Q: The target is a bacterial acetyltransferase, a ribosomal protein N-acetylase, with this sequence: MDISLELVSEKNAHEIYNFEIENRAYFEETLPSRGDEYYKTEIFYKIIKEIIEEQKCGQCYMYIIRDKSGKMVGRVNFFSIRNDETRTAELGYRIGKNENGKGYATEAVRMALEKGFKYYKFRRIEAGTSLDNRGSQRVLEKNGFVMTKRIENDMDVNGKWVDSLVFEKIMA

The starting minibinder is: MKEPYIPFLDPPVGGDPNKFVLFTIFYDENDNVLKVESERITLETLRAVAEEARRRGIKFKRLPREVA

Predicted complex (target, then binder):
């Protein structure tokens, strides 16, 4: 499977904006809404600028997932990075509505984990998803994550508070 | 009235749970965004800003964390 991960920069920010706008309704069915302000141009690009600055100091890493043709099909992120002895990061991802069922999520998470453990030297990577998102749970399980806890009423998805499941993968 | 499990789970975009980015949005009279400022803050400062916003009735909104 031929996908690539491309680090977010000012050069590719507009693609991310278009991707987020185009898929907003779809994502809000299964993921917490980023809210109306996030989708305002001035606010979105200020957020992206801050992400780019955080990447320079190792506080997050946001990747565009591209297919073979170079089209953006999703994104995968490391965030909440702890630079103490725990070396723990959190992982999140999303795949566009029309790009599901092609194995992109599983492959992108595998590639991100390789970067996280081998390049960024994380010792532990966590990921959370909703109890009702069986697809995401399977993606994490296929990548060797194990579920560690359930948090009741943790996410507001489509106007309803749902439980989340916390998964982890440990290198050492 | 208990908050079940949130004290470190609502950072803004892409931050360490103990380091946050505060976005301040300034609006004109027609609700158009006039200006956006950002500032890196500690959890202690975040709690103080949230408390002050509550006292003044200023809207304080958190972006949800990224999920898998």
């Amino acid at each position: 499977m031929d996908i690539s991960l491309e680090l977010v920069s000012e050069k590719n920010a507009h693609e991310i904006y278009n991707f987020e706008i185009e898929n907003r309704a779809y994502f809000e069915e299964t993921l917490p809404s980023r809210g109306d302000e996030y989708y305002k141009t001035e606010i979105f690009y200020k957020i992206i600028k801050e992400i780019i600055e955080e990447q320079k100091c190792g506080q997050c890493y946001m990747y565009i997932i591209r297919d073979k043709s170079g089209k953006m099909v999703g994104r995968v992120n490391f965030f909440s990075i702890r630079n103490d002895e725990t070396r723990t990061a959190e992982l999140g991802y999303r795949i566009g509505k029309n790009e599901n069922g092609k194995g992109y999520a599983t492959e992108a998470v595998r590639m991100a984990l390789e970067k996280g453990f081998k390049y960024y030297k994380f010792r532990r990577i966590e990921a959370g998803t909703s109890l009702d998102n069986r697809g995401s749970q399977r993606v994490l399980e296929k990548n060797g994550f194990v579920m560690t806890k359930r948090i009741e009423n943790d996410m507001d998805v489509n106007g309803k508070w749902v439980d989340s499941l916390v998964f982890e993968k440990i290198m050492a | 009235m208990k908050e079940p499990y949130i004290p470190f789970l609502d950072p803004p975009v892409g931050g360490d749970p103990n380091k946050f980015v505060l976005f301040t949005i300034f609006y004109d009279e027609n609700d158009n965004v006039l200006k956006v400022e950002s500032e890196r803050i500690t959890l202690e400062t975040l709690r103080a800003v949230a408390e002050e916003a509550r006292r003044r009735g200023i809207k304080f909104k958190r972006l949800p964390r990224e999920v898998a």

Where do they meet?

A: The binder's strands lie against a helical surface that includes target E42, I43, K46, I47 and E50. Its tail, residues 63 to 68, runs past target R34 toward the strands carrying R75, E90 and Y93. Every structure and every effect on binding described here is computed, not measured.

Q: Does substituting V21L and K61F in the binder disrupt its association with the target?

A: No, association is predicted to improve, and both substitutions are kept. Leucine at strand position 21 rests against target E50, as valine did. Position 61 trades a salt bridge with target E37 for a phenylalanine lying against that residue. More nonpolar contact may help, but neither substitution can be credited alone.

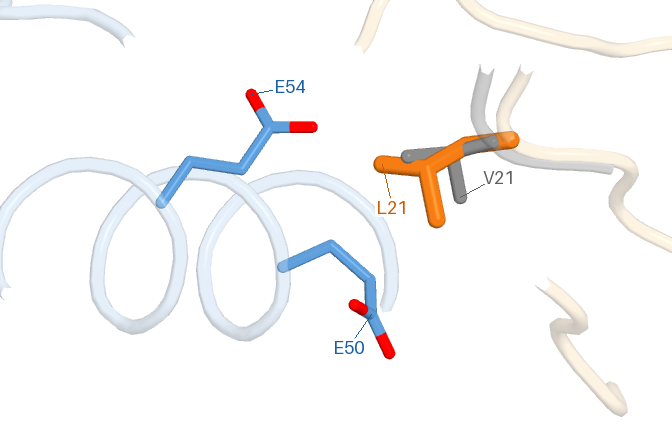
V21L beside target E50 and E54, with the old side chain gray, the new one orange and target residues blue. In every panel, a dashed line is a polar contact in that particular model; a bond that most other predictions lack is treated as absent in the text.

Q: Does the S38N variant hold onto the target as well as the best design so far?

A: No, it is predicted to hold on far less well. On its strand, binder S38 sits against target E50 and hydrogen-bonds to it. With asparagine there is no reliable model of the complex. Serine's short hydroxyl may suit that carboxylate particularly well, though the contacts don't explain so large a loss.

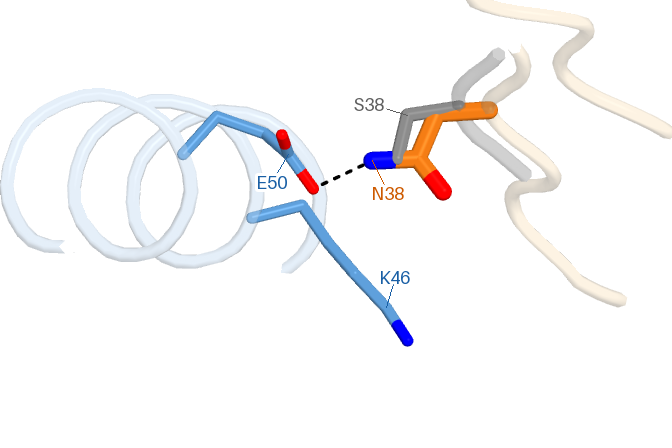
S38N with target K46 and E50.

Q: Say what the binder substitutions E37D and L63I do to the interaction.

A: They loosen it in the prediction. Binder E37 only grazes target K46, and aspartate finds no lasting partner. In the tail, L63 lies against target R34 and Y38, whereas isoleucine, branching nearer the backbone, keeps only R34. Binder Y27 gains contact with target K40, but binder I25 leaves target E37 and the salt bridge from binder R65 to target E90 disappears. Either substitution could be responsible.

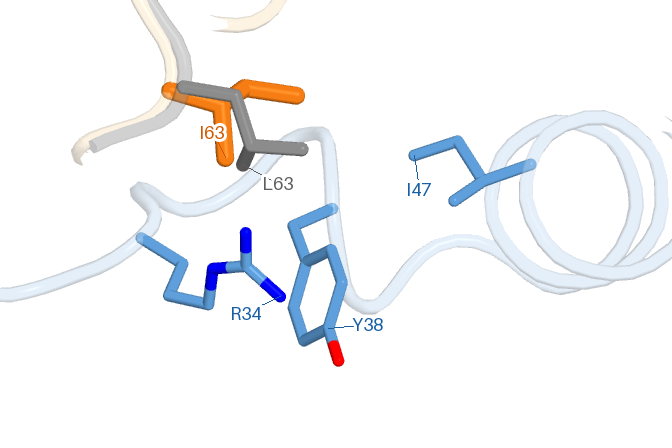
L63I with target R34, Y38 and I47.

Q: True or false: F23L would boost the binder's affinity.

A: False; predicted affinity goes down. From its strand, the F23 ring spans target K46, I47 and E50, while leucine reaches only I47. A broad ring probably suits this patch because it covers both the isoleucine and the nonpolar stems of its charged neighbours.

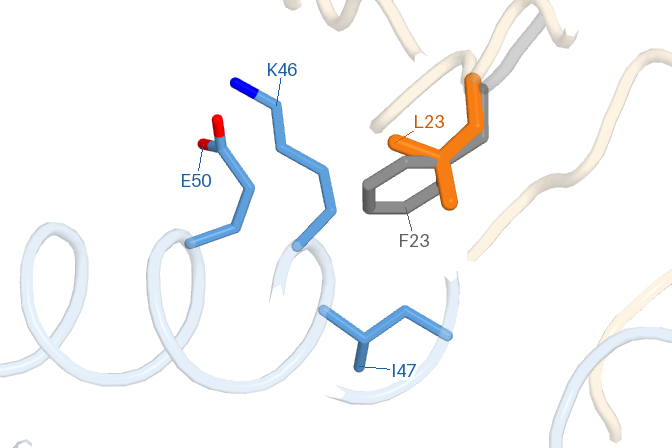
F23L with target K46, I47 and E50.

Q: Does the variant with G14Q and E66Y bind less or more avidly than the best design so far?

A: Far less avidly, by prediction, and the model cannot place it with confidence. Binder G14, in a loop, hydrogen-bonds through its backbone to target Q59. Binder E66 forms salt bridges with target R34 and R75, hydrogen-bonds to N77 and rests against F79. Tyrosine removes the charge and glutamine adds bulk to the loop; either could do the damage.

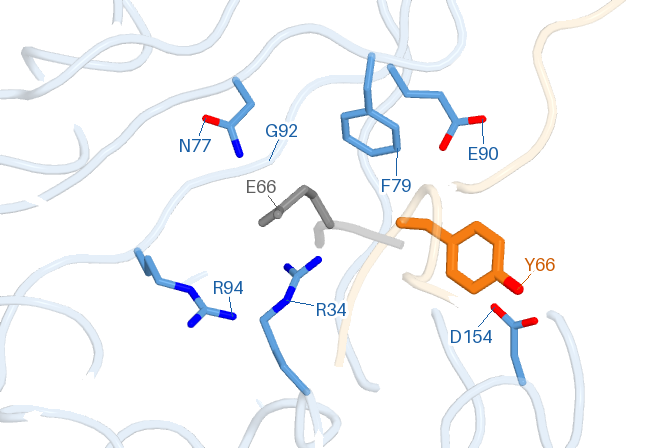
E66Y, laid onto the earlier design's pose, with target residues including R34, N77 and F79.

Q: Do G14N and E66D together disrupt association?

A: Yes, the prediction is weaker association. Aspartate keeps all of E66's partners. Asparagine at 14 loses the backbone bond to target Q59 and merely brushes target R82, while binder I25 slips off target E37. That points toward the loop, although the shorter acid may contribute.

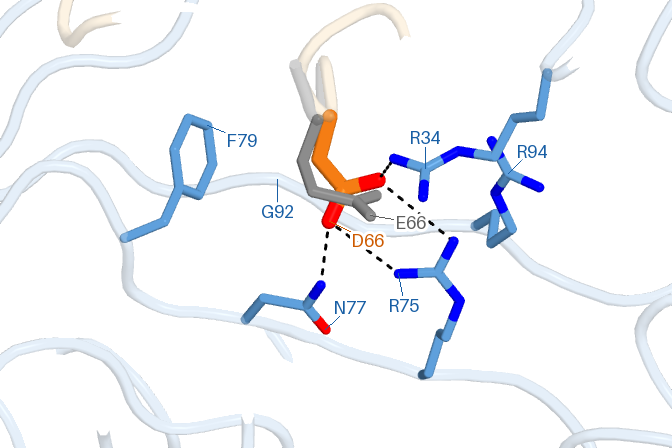
E66D with target residues including R34, R75, N77 and F79.

Q: With E66K alone, does the binder hold on as well as before?

A: No, its predicted hold is far weaker, with no dependable bound structure. Lysine puts a positive charge where glutamate pairs with target R34 and R75, so repulsion is the likely cause.

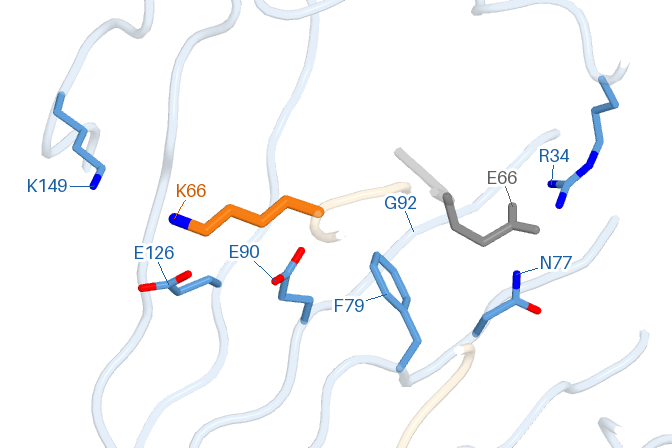
E66K, laid onto the earlier design's pose, with target residues including R34, N77, F79 and E90.

Q: Say what D10Y and V67R do to the interaction.

A: They are predicted to tighten it, and both carry forward. On the first strand, D10 has no lasting partner, whereas tyrosine lies against the nonpolar target I47 and I51. In the tail, arginine keeps valine's backbone bond to target Y93 and contact with M155, adding contact with L31 and a salt bridge to D154. Binder F8 also reaches target I47, and binder V13 meets target C60 and S80. Either substitution could account for the gain.

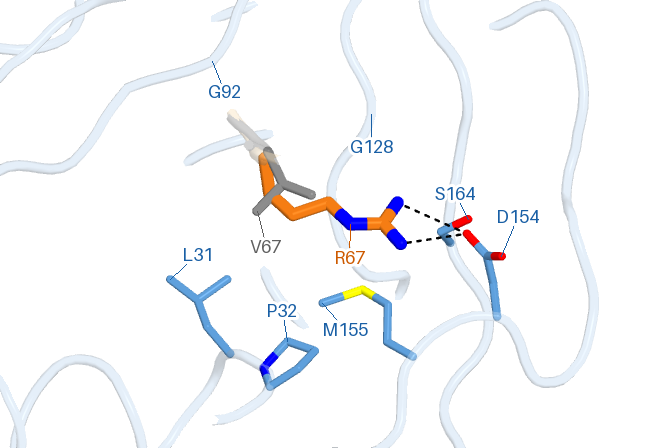
V67R with target residues including L31, D154 and M155.

Q: True or false: V13N with P64A would raise affinity.

A: False; computed affinity falls sharply, and no convincing complex emerges. Binder V13 nestles against target E54, Q59 and C60, with a backbone bond to S80. Binder P64 fits against target P32, S33 and R34, its backbone bonding to R34. Asparagine makes the loop more polar and alanine probably makes the tail floppier, but their effects can't be separated.

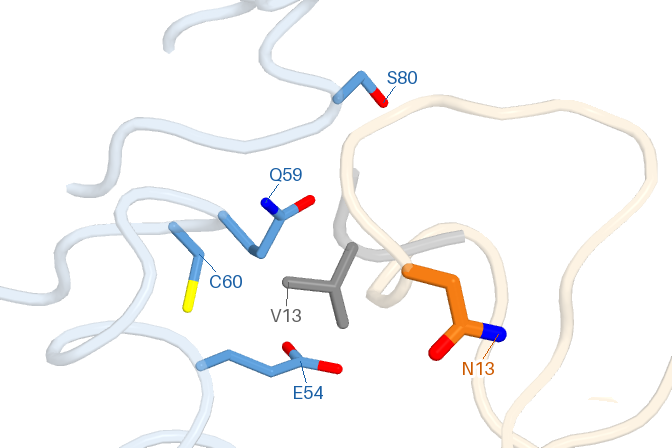
V13N with target E54, Q59, C60 and S80.

Q: Does the P11R variant bind less or more avidly than the best design so far?

A: Much more avidly, the prediction says, so it is kept. Proline on the first strand makes no stable contact, while arginine forms a salt bridge with target E54. The surroundings shift too: binder F8 and Y10 leave the target's isoleucines, and binder L9, Y27 and R40 engage target E37, K40 and Q59, respectively. The charge pairing probably helps, as may freeing the strand from proline.

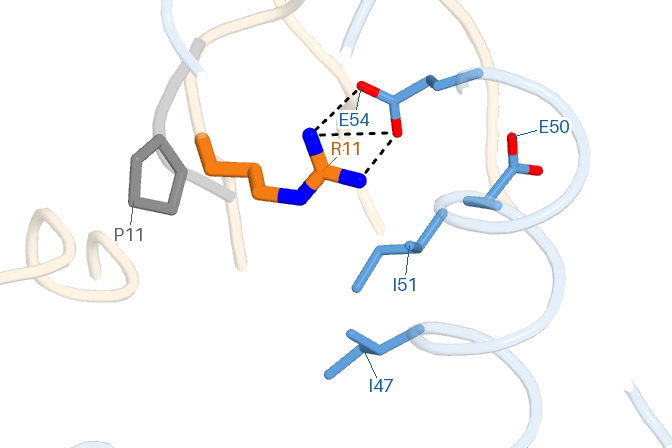
P11R with target I47, E50, I51 and E54.

Q: Do R40P and E66P disrupt association?

A: Yes, modelled association weakens. Proline at strand position 40 loses the hydrogen bond to target Q59. At 66 it still touches target F79 but gives up R34, R75 and N77. Binder L9 and K59 also part from target E37. The missing polar bonds could explain the loss, as could proline's constraints on the backbone.

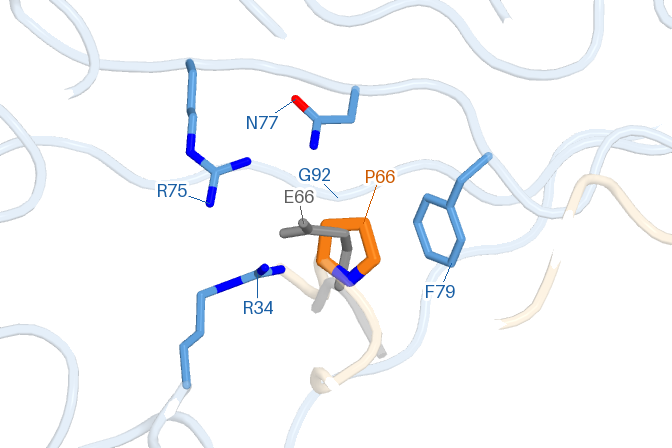
E66P with target residues including R34, R75, N77 and F79.

Q: Does the K59E variant hold on as well as before?

A: Yes, about as well in the prediction, though it isn't adopted. Binder K59, in a loop, forms a salt bridge with target E37. Glutamate puts like charges close together instead, and binder P64 loses touch with target S33. Apparently this bridge contributes little.

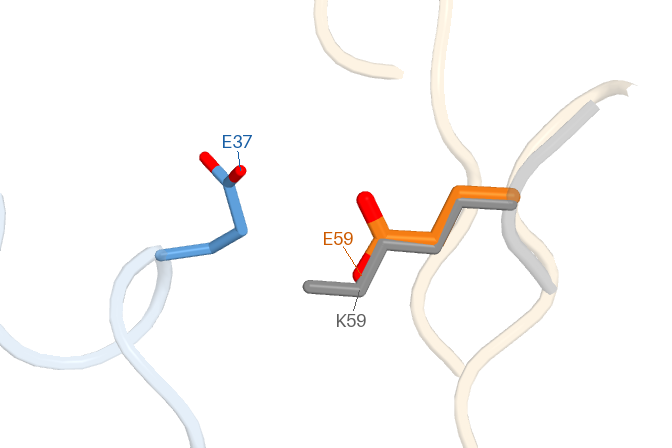
K59E with target E37.

Q: Say what V13K and G14Y do to the interaction.

A: They loosen it greatly in the prediction, leaving the binder's position uncertain. In the best design so far, both loop residues only skim target E54 and Q59, with G14 also near target S80 and I81. Such light contacts don't explain the loss; larger side chains may disturb the loop's shape.

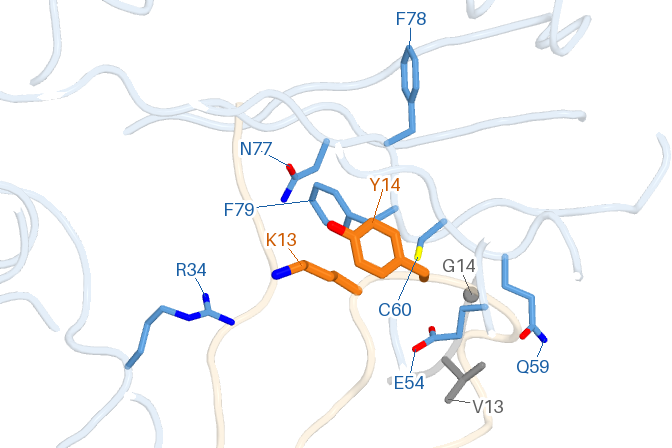
V13K and G14Y, laid onto the earlier design's pose, with target residues including E54, Q59 and C60.

Q: True or false: G14R alone would boost affinity.

A: False; predicted affinity drops steeply. Arginine settles against target F79 and S80, and binder R40 and R67 gain bonds to target E50 and S164, respectively. But binder G15 loses its backbone bond to target I81, and binder L63 leaves target I47. Every variant replacing G14 fares worse, suggesting that the loop needs glycine's small size or backbone freedom.

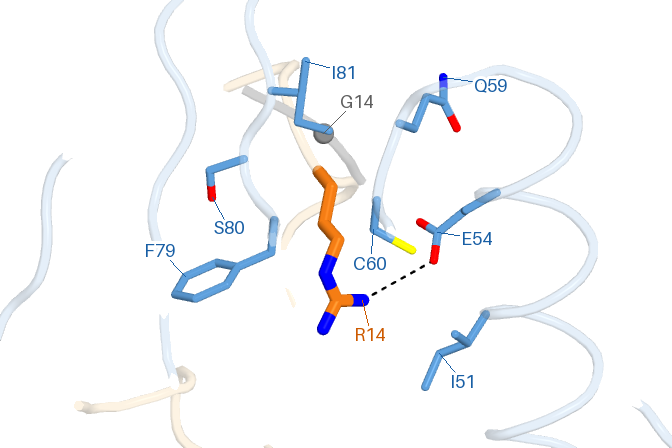
G14R with target residues including F79, S80 and I81.

Q: Does the variant with V33M and S38W bind less or more avidly?

A: Less avidly, as modelled. Loop position 33 moves from target E42 to target K40. Tryptophan at 38 leans on target K46, giving up serine's bond to E50. Binder R40 pairs with E50 and binder L63 meets target R34, but binder L9, F23 and Y27 each lose contact area with the target. Both replacements of S38 accompany losses, consistent with a role for its hydroxyl, though V33M may share the blame here.

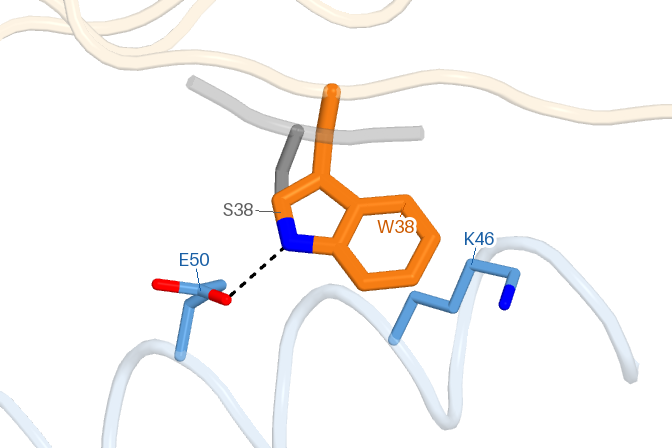
S38W with target K46 and E50.

Q: Does R65K disrupt association?

A: No, predicted association is essentially unaffected, and arginine stays. Lysine preserves the tail's salt bridge to target E90 and also touches target F79. Binder F61 shifts from target R34 and G35 to E37, which binder L9 leaves. Either positive side chain seems to serve.

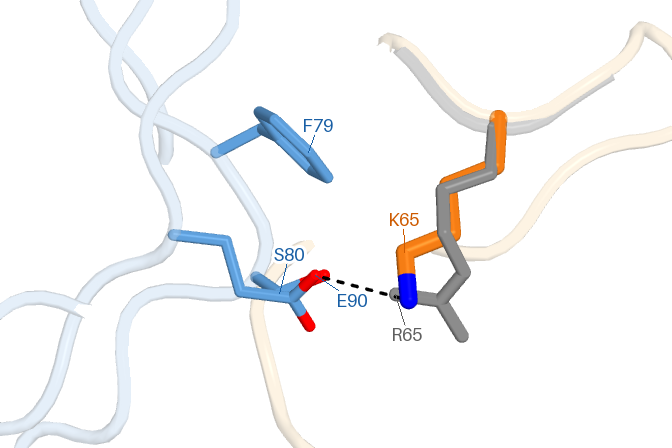
R65K with target F79, S80 and E90.

Q: Does the variant with V13T and I25V hold on as well as before?

A: Yes, about equally in the prediction, so neither is carried forward. Threonine, close to valine in shape, adds a hydrogen bond to target E54. The shorter valine at strand position 25 keeps target I43 but no longer reaches target E37, while binder S38 gains contact with target K46. The effects may be small or may cancel.

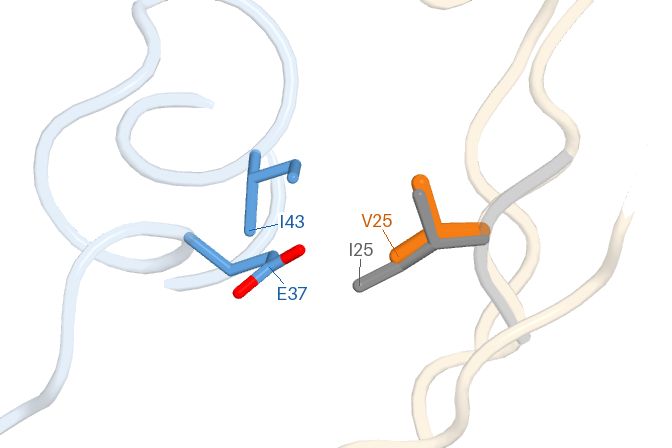
I25V with target E37 and I43.

Q: Which design is best overall?

A: The one combining D10Y, P11R, V21L, K61F and V67R, which is confidently modelled and predicted to bind far better than the start: MKEPYIPFLYRPVGGDPNKFLLFTIFYDENDNVLKVESERITLETLRAVAEEARRRGIKFFRLPRERA

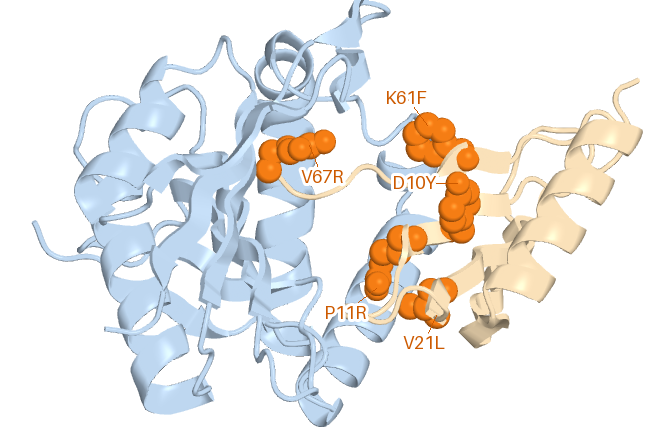
The whole final complex, with the target pale blue, the binder pale orange and side chains that differ from the start as orange spheres.

Q: What does this target want from a binder?

A: Along the target's helix, the predictions favor arginine at binder position 11 for target E54, phenylalanine at 23 across K46, I47 and E50, and serine at 38 for E50, with nonpolar residues at 21, 25 and 36 alongside. In the tail, they favor an acid at 66 facing target R34 and R75, and either arginine or lysine at 65 for target E90. The tail's backbone also bonds to target R34, Y93 and G128.

Binder R67 adds a bridge to target D154, but like Y10, L21 and F61 it arrives in a pair, so its own worth is uncertain. Charge at binder position 59 seems to matter little. The predictions argue against replacing G14, shrinking F23 to leucine, putting asparagine at 38 or placing a positive charge at 66.